# Mutating a minibinder against a KTSC domain-containing protein

The target is a KTSC domain-containing protein from Idiomarina ramblicola, or possibly one domain of it: MFKRIQEQTHQLGDTQITVSYDRLTSRFVITSGSEVSYSKLLFFIPFTTSKVSISQTIYSVKILSLIIWRAKLLHNGLTVIPELLEKRRSKSIGSLVYSTLMGVLRVFS

The starting design is a 78-residue minibinder: NFLEGMSEEELMAFMQEIQFMQAQMEVMEMFEDVKASGSPENKAYFIDGLKEAIKLYGEKSPPAKDFYSKILYLILNN

The predicted pose of the binder on its target:
Amino acid sequence: MFKRIQEQTHQLGDTQITVSYDRLTSRFVITSGSEVSYSKLLFFIPFTTSKVSISQTIYSVKILSLIIWRAKLLHNGLTVIPELLEKRRSKSIGSLVYSTLMGVLRVFS
Amino acid sequence: NFLEGMSEEELMAFMQEIQFMQAQMEVMEMFEDVKASGSPENKAYFIDGLKEAIKLYGEKSPPAKDFYSKILYLILNN
Repeated sequence: MFKRIQEQTHQLGDTQITVSYDRLTSRFVITSGSEVSYSKLLFFIPFTTSKVSISQTIYSVKILSLIIWRAKLLHNGLTVIPELLEKRRSKSIGSLVYSTLMGVLRVFS
Repeated sequence: NFLEGMSEEELMAFMQEIQFMQAQMEVMEMFEDVKASGSPENKAYFIDGLKEAIKLYGEKSPPAKDFYSKILYLILNN
């Protein structure tokens, strides 16, 4: 099934957030309710840390978008959500395995 | 340990190459899905996204050339 936007919802205290990623433009978005709390184009940004305000609380979002995907949410230095887009992380591990296999095949041929 | 011994210039080029490969793999997966779905709406949505991606990567970049060929395929095989 064709899917351009990867999404996942999370419960953050009493607030539900939706995290989305556009696979074609690399736009990463966190929405709480109907309000966009964070939006960033990750184009050529392999790692970034940003502050984000969600329901009057300041969090940090850390995103690694190169090789192995990891996006986590922190509050006061403590991880509150270890992975914001779980399927994207799983897929990045699979892509790394595929790339390694193709590299090995290239050496042998 | 592969990254040790690389100059800053070599590291940036290596990172760019990985980003291009990842983008092309992402697009290939979506391209196969959109061919399987057959929906005109899905094809148009994907083509519009590819056009935007081409602008981001630069029209003469290796990813953009790949994306453009996929747009042409979808137009010609519909």

All structures and binding outcomes here are computed rather than measured.

The site is mostly loops, with exposed hydrophobic side chains beside basic ones. Binder helix 1 runs from target F44, P46, L66 and I67, past the positive cluster of R23, R88 and K91, to F2 and L24. Helix 2 also covers target F2 and L24, and reaches R4, T25 and F43. Each step mutates the current lead, the best design so far, which at first is the starting design.

Step 1. With Y57->F included, the binder is predicted to fall far behind the current lead. Either ring rests against target F43 from helix 2, while binder I18 loses touch with target I67. The missing hydroxyl may matter, but the contacts don't explain so large a drop.

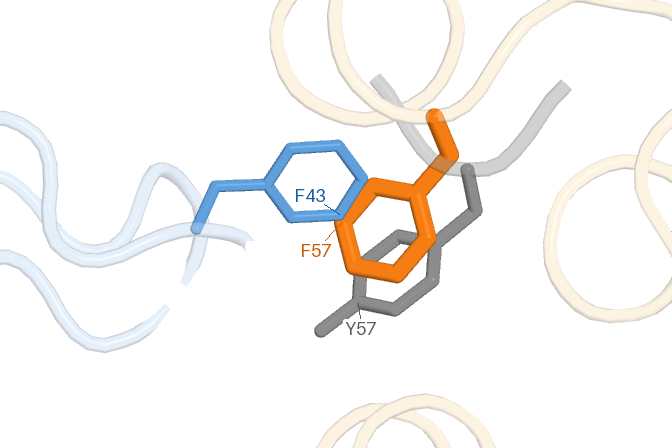
Y57->F beside target F43, with the old side chain in gray, the new one in orange and the target in blue. These views use one predicted model apiece and draw its polar contacts as dashes; only those that persist from model to model count as bonds in the text.

Step 2. F20->I with A53->E leaves the modelled hold on the target far looser than the lead's. Binder F20, on helix 1, has no lasting contact, and A53, on helix 2, only grazes target L24. The variant cannot be placed reliably. A larger, charged side chain beside that leucine is a plausible cause, though the mutations are not separated.

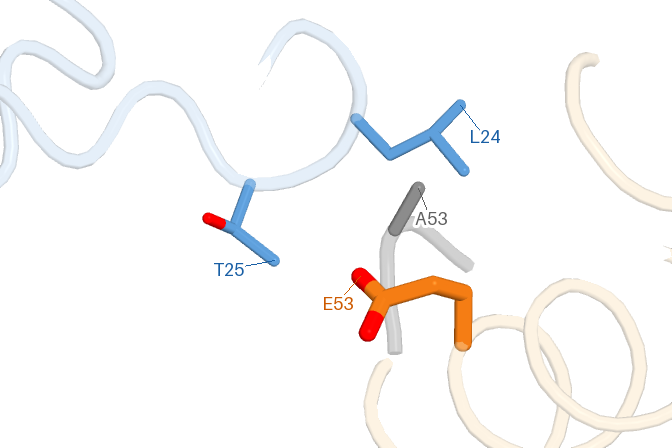
A53->E near target L24 and T25, with the variant laid onto the earlier design's pose.

Step 3. The predicted effect of Q19->E with E52->R, judged against the lead, is a large reduction in binding. Binder Q19 lies against target F44 and L66, and binder E52 against target T25; the variant finds no convincing position. Either an acid among hydrophobic residues or a charge reversal facing a basic surface could be responsible.

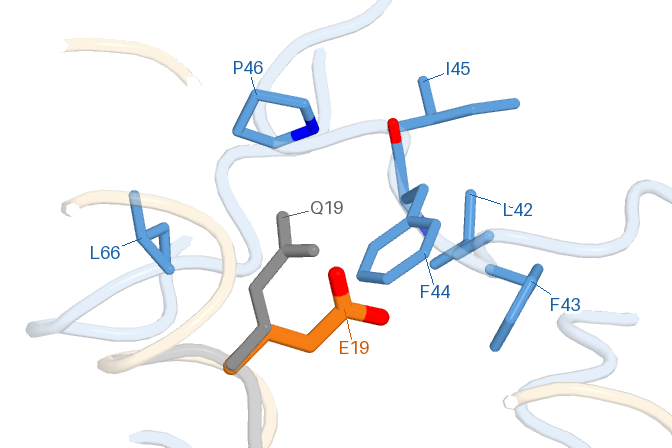
Q19->E overlaid on the earlier design's pose, among target L42 to P46 and L66.

Step 4. Carrying M15->I and M30->W, both on helix 1, the binder is expected to underperform the lead badly. I15 keeps target P46 but loses L66, while W30 keeps target F2 and L24 and trades R23 for R4. Binder F46 also comes away from F2 and L24, so the bulky indole may be crowding it out, although I15 could share the blame.

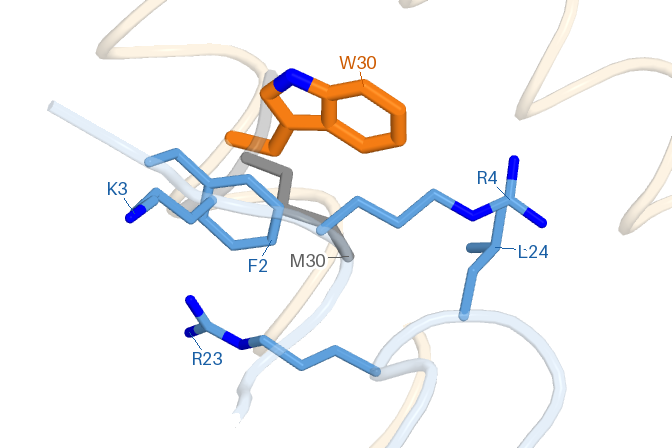
M30->W with target F2, K3, R4, R23 and L24.

Step 5. F46->A with Y57->L loosens the predicted grip greatly relative to the lead. These helix 2 rings cover separate patches, F46 on target F2 and L24 and Y57 on target F43, and without them no reliable complex emerges. Lost aromatic packing is the likely cost, at either position or both.

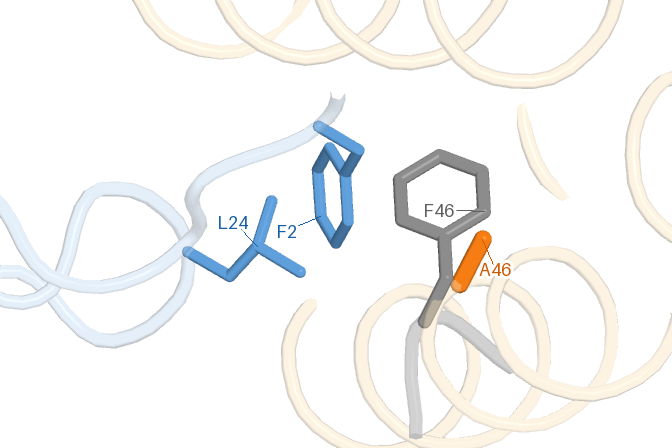
F46->A beside target F2 and L24.

Step 6. The computed effect of M21->L with M25->Y is neutral, so the lead stays. Originally these helix 1 positions offer only a glancing touch from M25 to target S99. Now L21 meets target S99 and M102, Y25 lies on target G94, S95 and Y98, and binder E17 pairs with target R106. A wider footprint need not improve predicted binding.

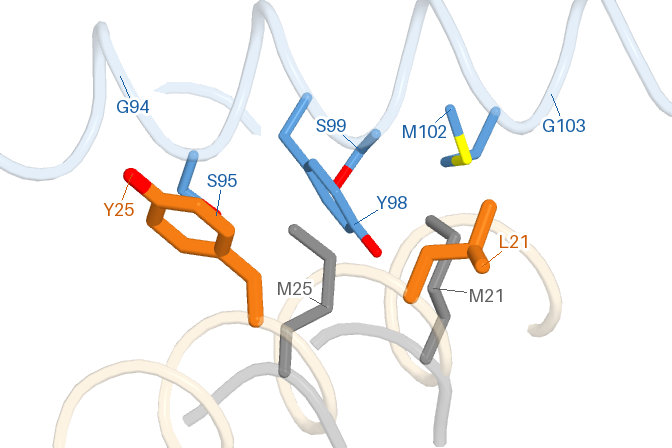
M25->Y and M21->L with target G94, S95, Y98, S99 and M102.

Step 7. With G49->T in place, the binder is predicted to trail the lead by a wide margin. G49, on helix 2, just brushes target R4 and L24, and the variant has no dependable binding mode. Glycine probably allows a close approach that a branched side chain obstructs.

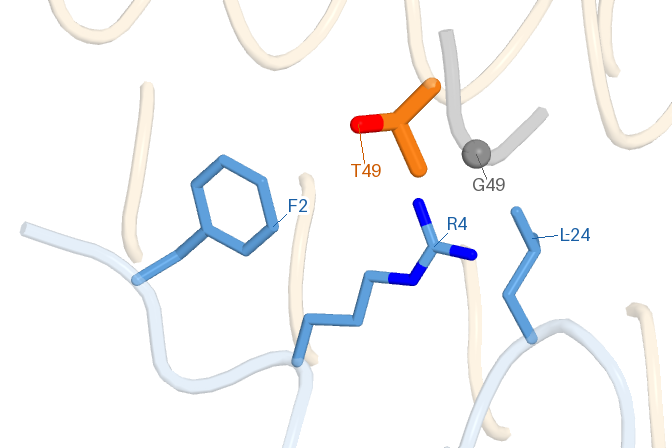
G49->T near target F2, R4 and L24.

Step 8. Q16->M with Q19->T leaves the modelled hold about as it was, and neither is kept. Binder position 16 moves from target F44 to P46, while position 19 keeps F44 and exchanges L66 for P46. Binder M12 and M15 also pick up target F47. This stretch of helix 1 seems able to repack, with gains offsetting losses.

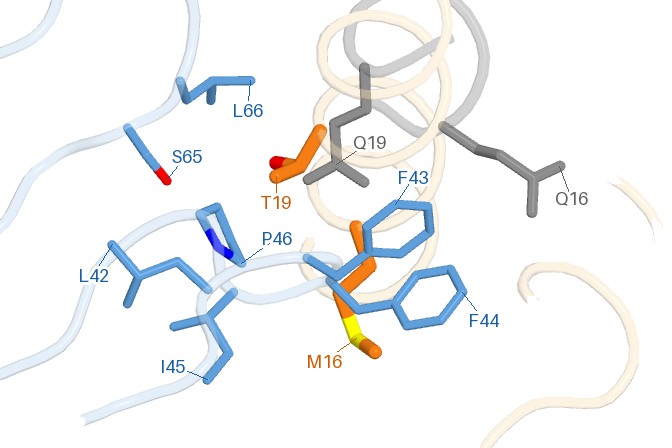
Q19->T and Q16->M against target L42 to P46, S65 and L66.

Step 9. Judged against the lead, V34->A brings a large reduction in predicted binding. Valine reaches target F2 from helix 1, and alanine falls short. Other contacts shift along the helix in both directions, but the simplest reading is that F2 needs hydrophobic cover here.

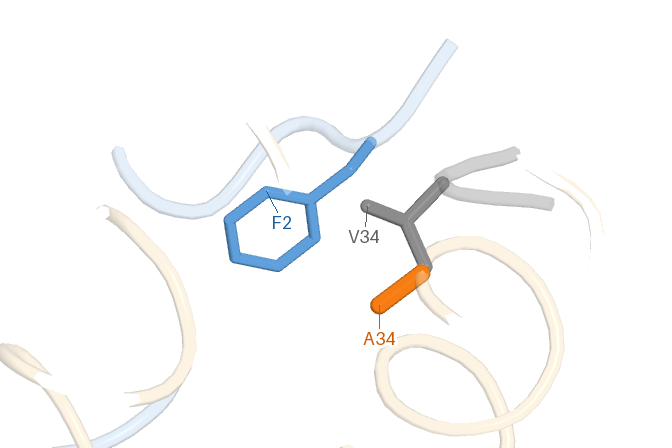
V34->A beside target F2.

Step 10. With M30->L, the binder is expected to track the lead closely, and methionine stays. Leucine touches the same target residues, F2, R23 and L24, suggesting that a medium-sized hydrophobic side chain is enough.

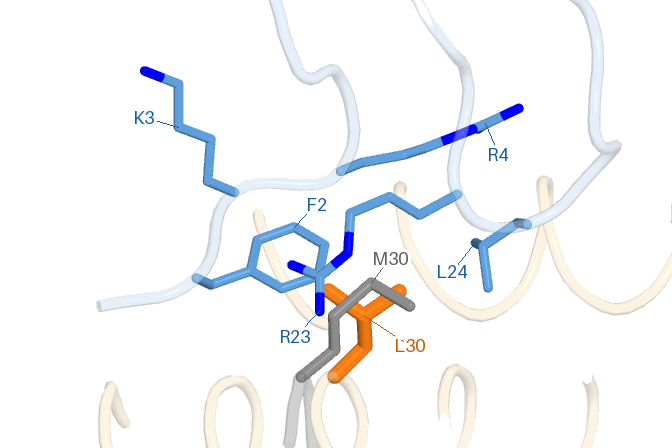
M30->L with target F2, K3, R4, R23 and L24.

Step 11. E26->D with F46->W leaves the computed hold much weaker than the lead's. Binder E26 forms salt bridges from helix 1 to target R23, R88 and K91, while F46 sits on target F2 and L24. The variant's placement is uncertain. Aspartate may be too short for those bridges, tryptophan too large for its space, or both.

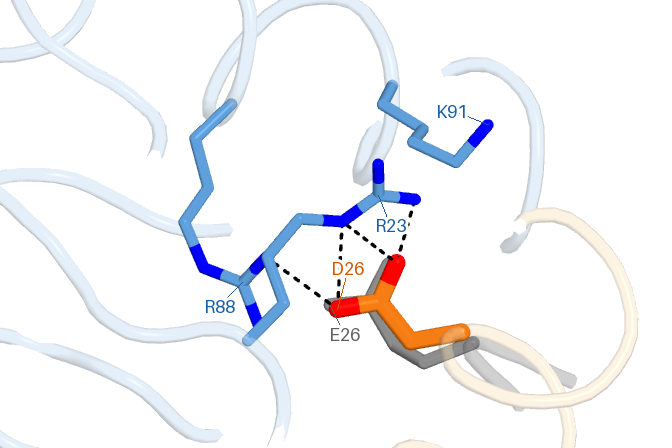
E26->D facing target R23, R88 and K91.

Step 12. The effect of Q22->L on predicted binding is neutral, and the lead is unchanged. This helix 1 residue gives up a hydrogen bond to the backbone of target I67 and instead leans on target L66, apparently an even exchange.

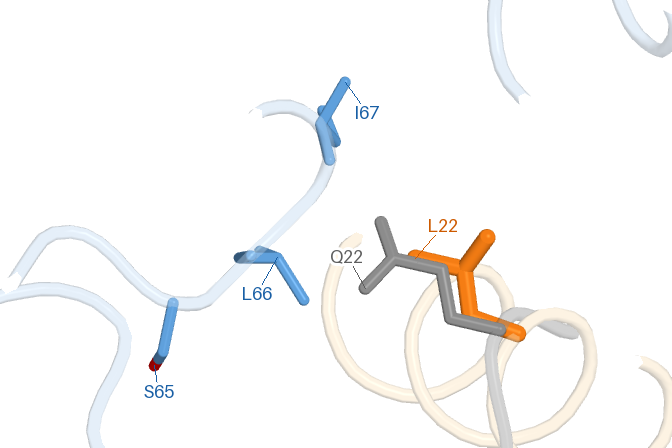
Q22->L beside target S65, L66 and I67.

Step 13. A binder carrying V34->L is predicted to run about level with the lead, so valine is retained. Leucine still reaches target F2. Taken with the alanine result, this suggests that reaching the ring matters more than the exact shape.

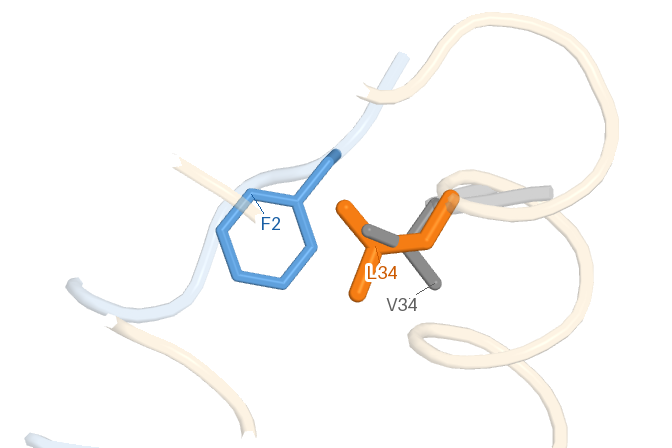
V34->L beside target F2.

Step 14. Y45->L with E52->K makes the modelled grip far looser than the lead's. On helix 2, Y45 contacts target F2 and R4, and E52 contacts target T25; the variant gives no trustworthy complex. Leucine may fit poorly, but this is also the second large loss involving a positive charge at 52, which nearby target R4 could repel.

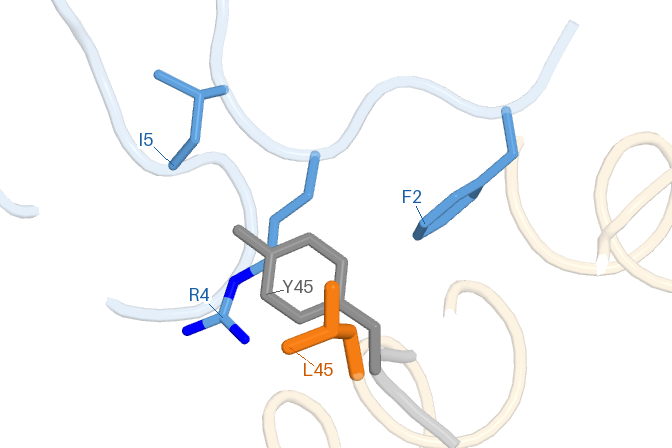
Y45->L near target F2, R4 and I5, with the variant laid onto the earlier design's pose.

Step 15. The computed effect of E26->V with L50->G is a steep fall in binding from the lead. Valine cannot form the bridges to target R23, R88 and K91. Binder L50 hardly reaches target L24, but glycine there could destabilize helix 2. With no reliable pose for the variant, both explanations stay open.

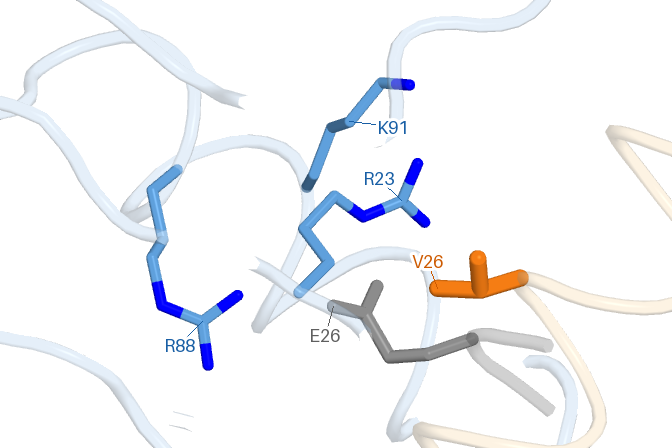
E26->V facing target R23, R88 and K91.

Step 16. With A23->K included, the binder is predicted to outbind the lead, and this variant takes over. Alanine makes no stable contact from helix 1. Lysine hydrogen-bonds to target Y21, S26 and the backbone of R23, and lies against target F43. Its length probably delivers the amino group to polar partners that alanine cannot reach, outweighing the like charge of nearby target R88. Binder M12 also gains target P46 and F47.

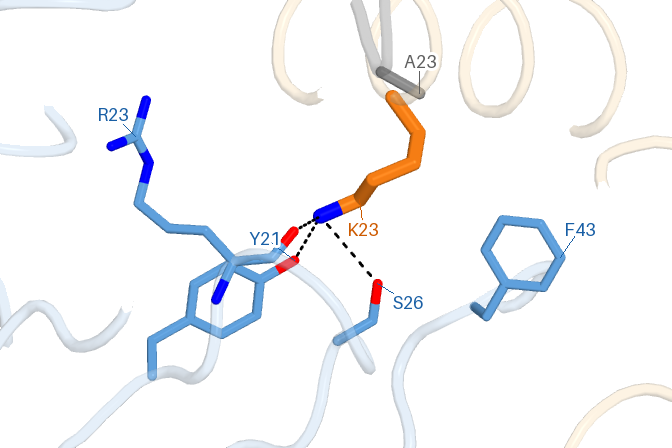
A23->K with target Y21, R23, S26 and F43.

Step 17. M12->E with F20->I leaves the predicted hold much like the new lead's, and neither is carried forward. Binder position 12 lets go of target P46 and F47, while position 20 goes from a marginal touch to packing against target F44. That I20 is tolerated here points toward A53->E as the trouble in step 2, though the background differs.

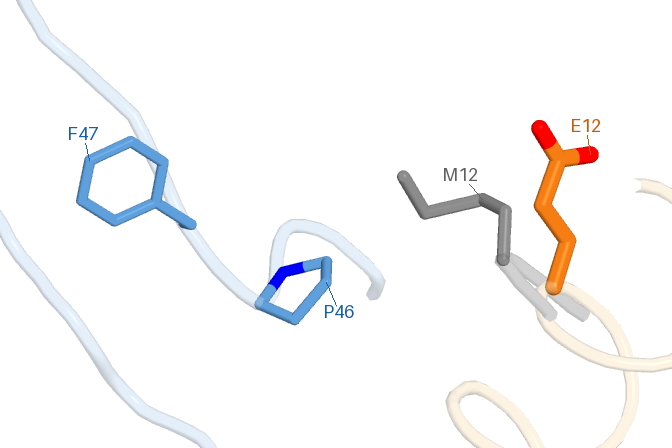
M12->E beside target P46 and F47.

Step 18. The predicted effect of E29->G with Y45->E is an improvement on the lead, and both join K23 in the new lead. Binder position 29 loses its salt bridge to target R23, while E45 touches target F2 and R4 as tyrosine did. An acid may suit the surroundings of R4, but E45 shows no salt bridge. The contacts don't clearly explain the gain, and neither mutation can be credited alone.

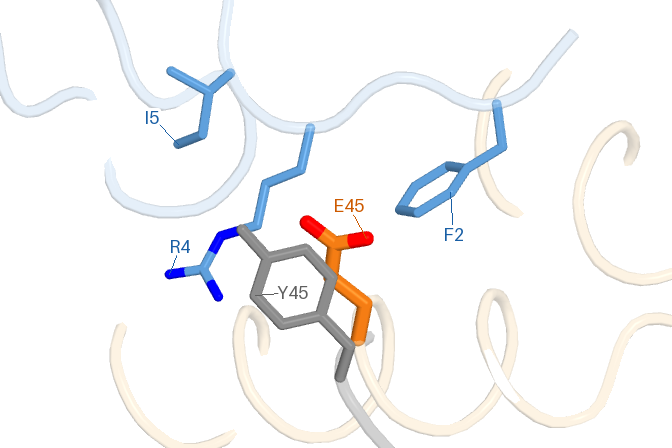
Y45->E with target F2, R4 and I5.

Step 19. With P62->A, the binder is expected to stay close to the lead, which keeps its proline. This binder loop residue loses its contact with target F44, so that contact seems to contribute little.

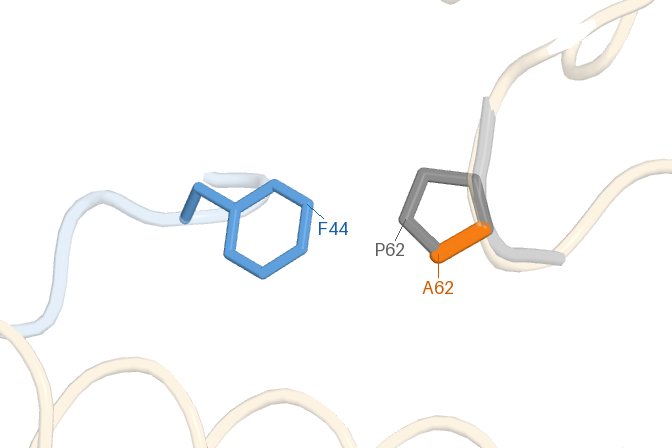
P62->A beside target F44.

The best design overall carries A23->K, E29->G and Y45->E. It is predicted to bind far better than the start, with a confidently modelled interface.

Its sequence is: NFLEGMSEEELMAFMQEIQFMQKQMEVMGMFEDVKASGSPENKAEFIDGLKEAIKLYGEKSPPAKDFYSKILYLILNN

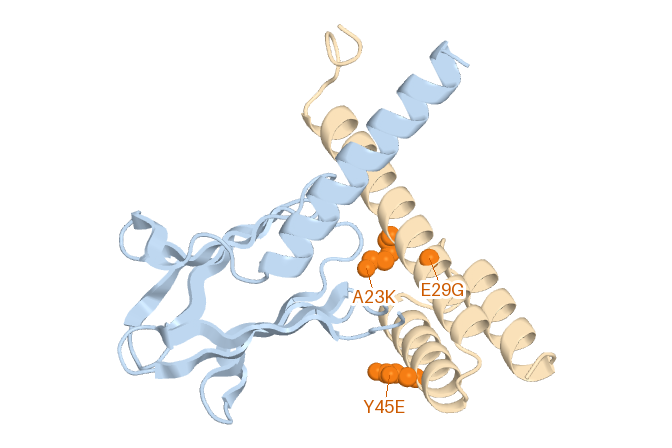
The final complex, with the target in pale blue, the binder in pale orange and the side chains that differ from the start as orange spheres.

For this target, the predictions favor a snug hydrophobic cover over F2 and L24. On the binder, that means methionine or leucine at 30, valine or leucine at 34, and probably phenylalanine at 46, with glycine at 49 and a small residue at 53 leaving room. At target F43, they prefer tyrosine to phenylalanine at binder position 57, perhaps because its hydroxyl can hydrogen-bond to target S26 and the T25 backbone, as in the final model.

Among the binder's polar positions, they favor lysine at 23, reaching target Y21 and S26, and glutamate at 45 together with glycine at 29. Glutamates at 26 and 52 look worth keeping, since they end up bridging to target R23 and R88 and to target R4 respectively, though neither was mutated alone. Binder positions 12, 16, 19, 20 and 22, facing the target's F44 and L66 loops, accept some substitution.

The clearest things to avoid are alanine at 34, threonine at 49 and phenylalanine at 57. Paired mutations also cast suspicion on tryptophan at 30 or 46, a shorter or uncharged residue at 26, an acid at 19 or 53, and a positive charge at 52.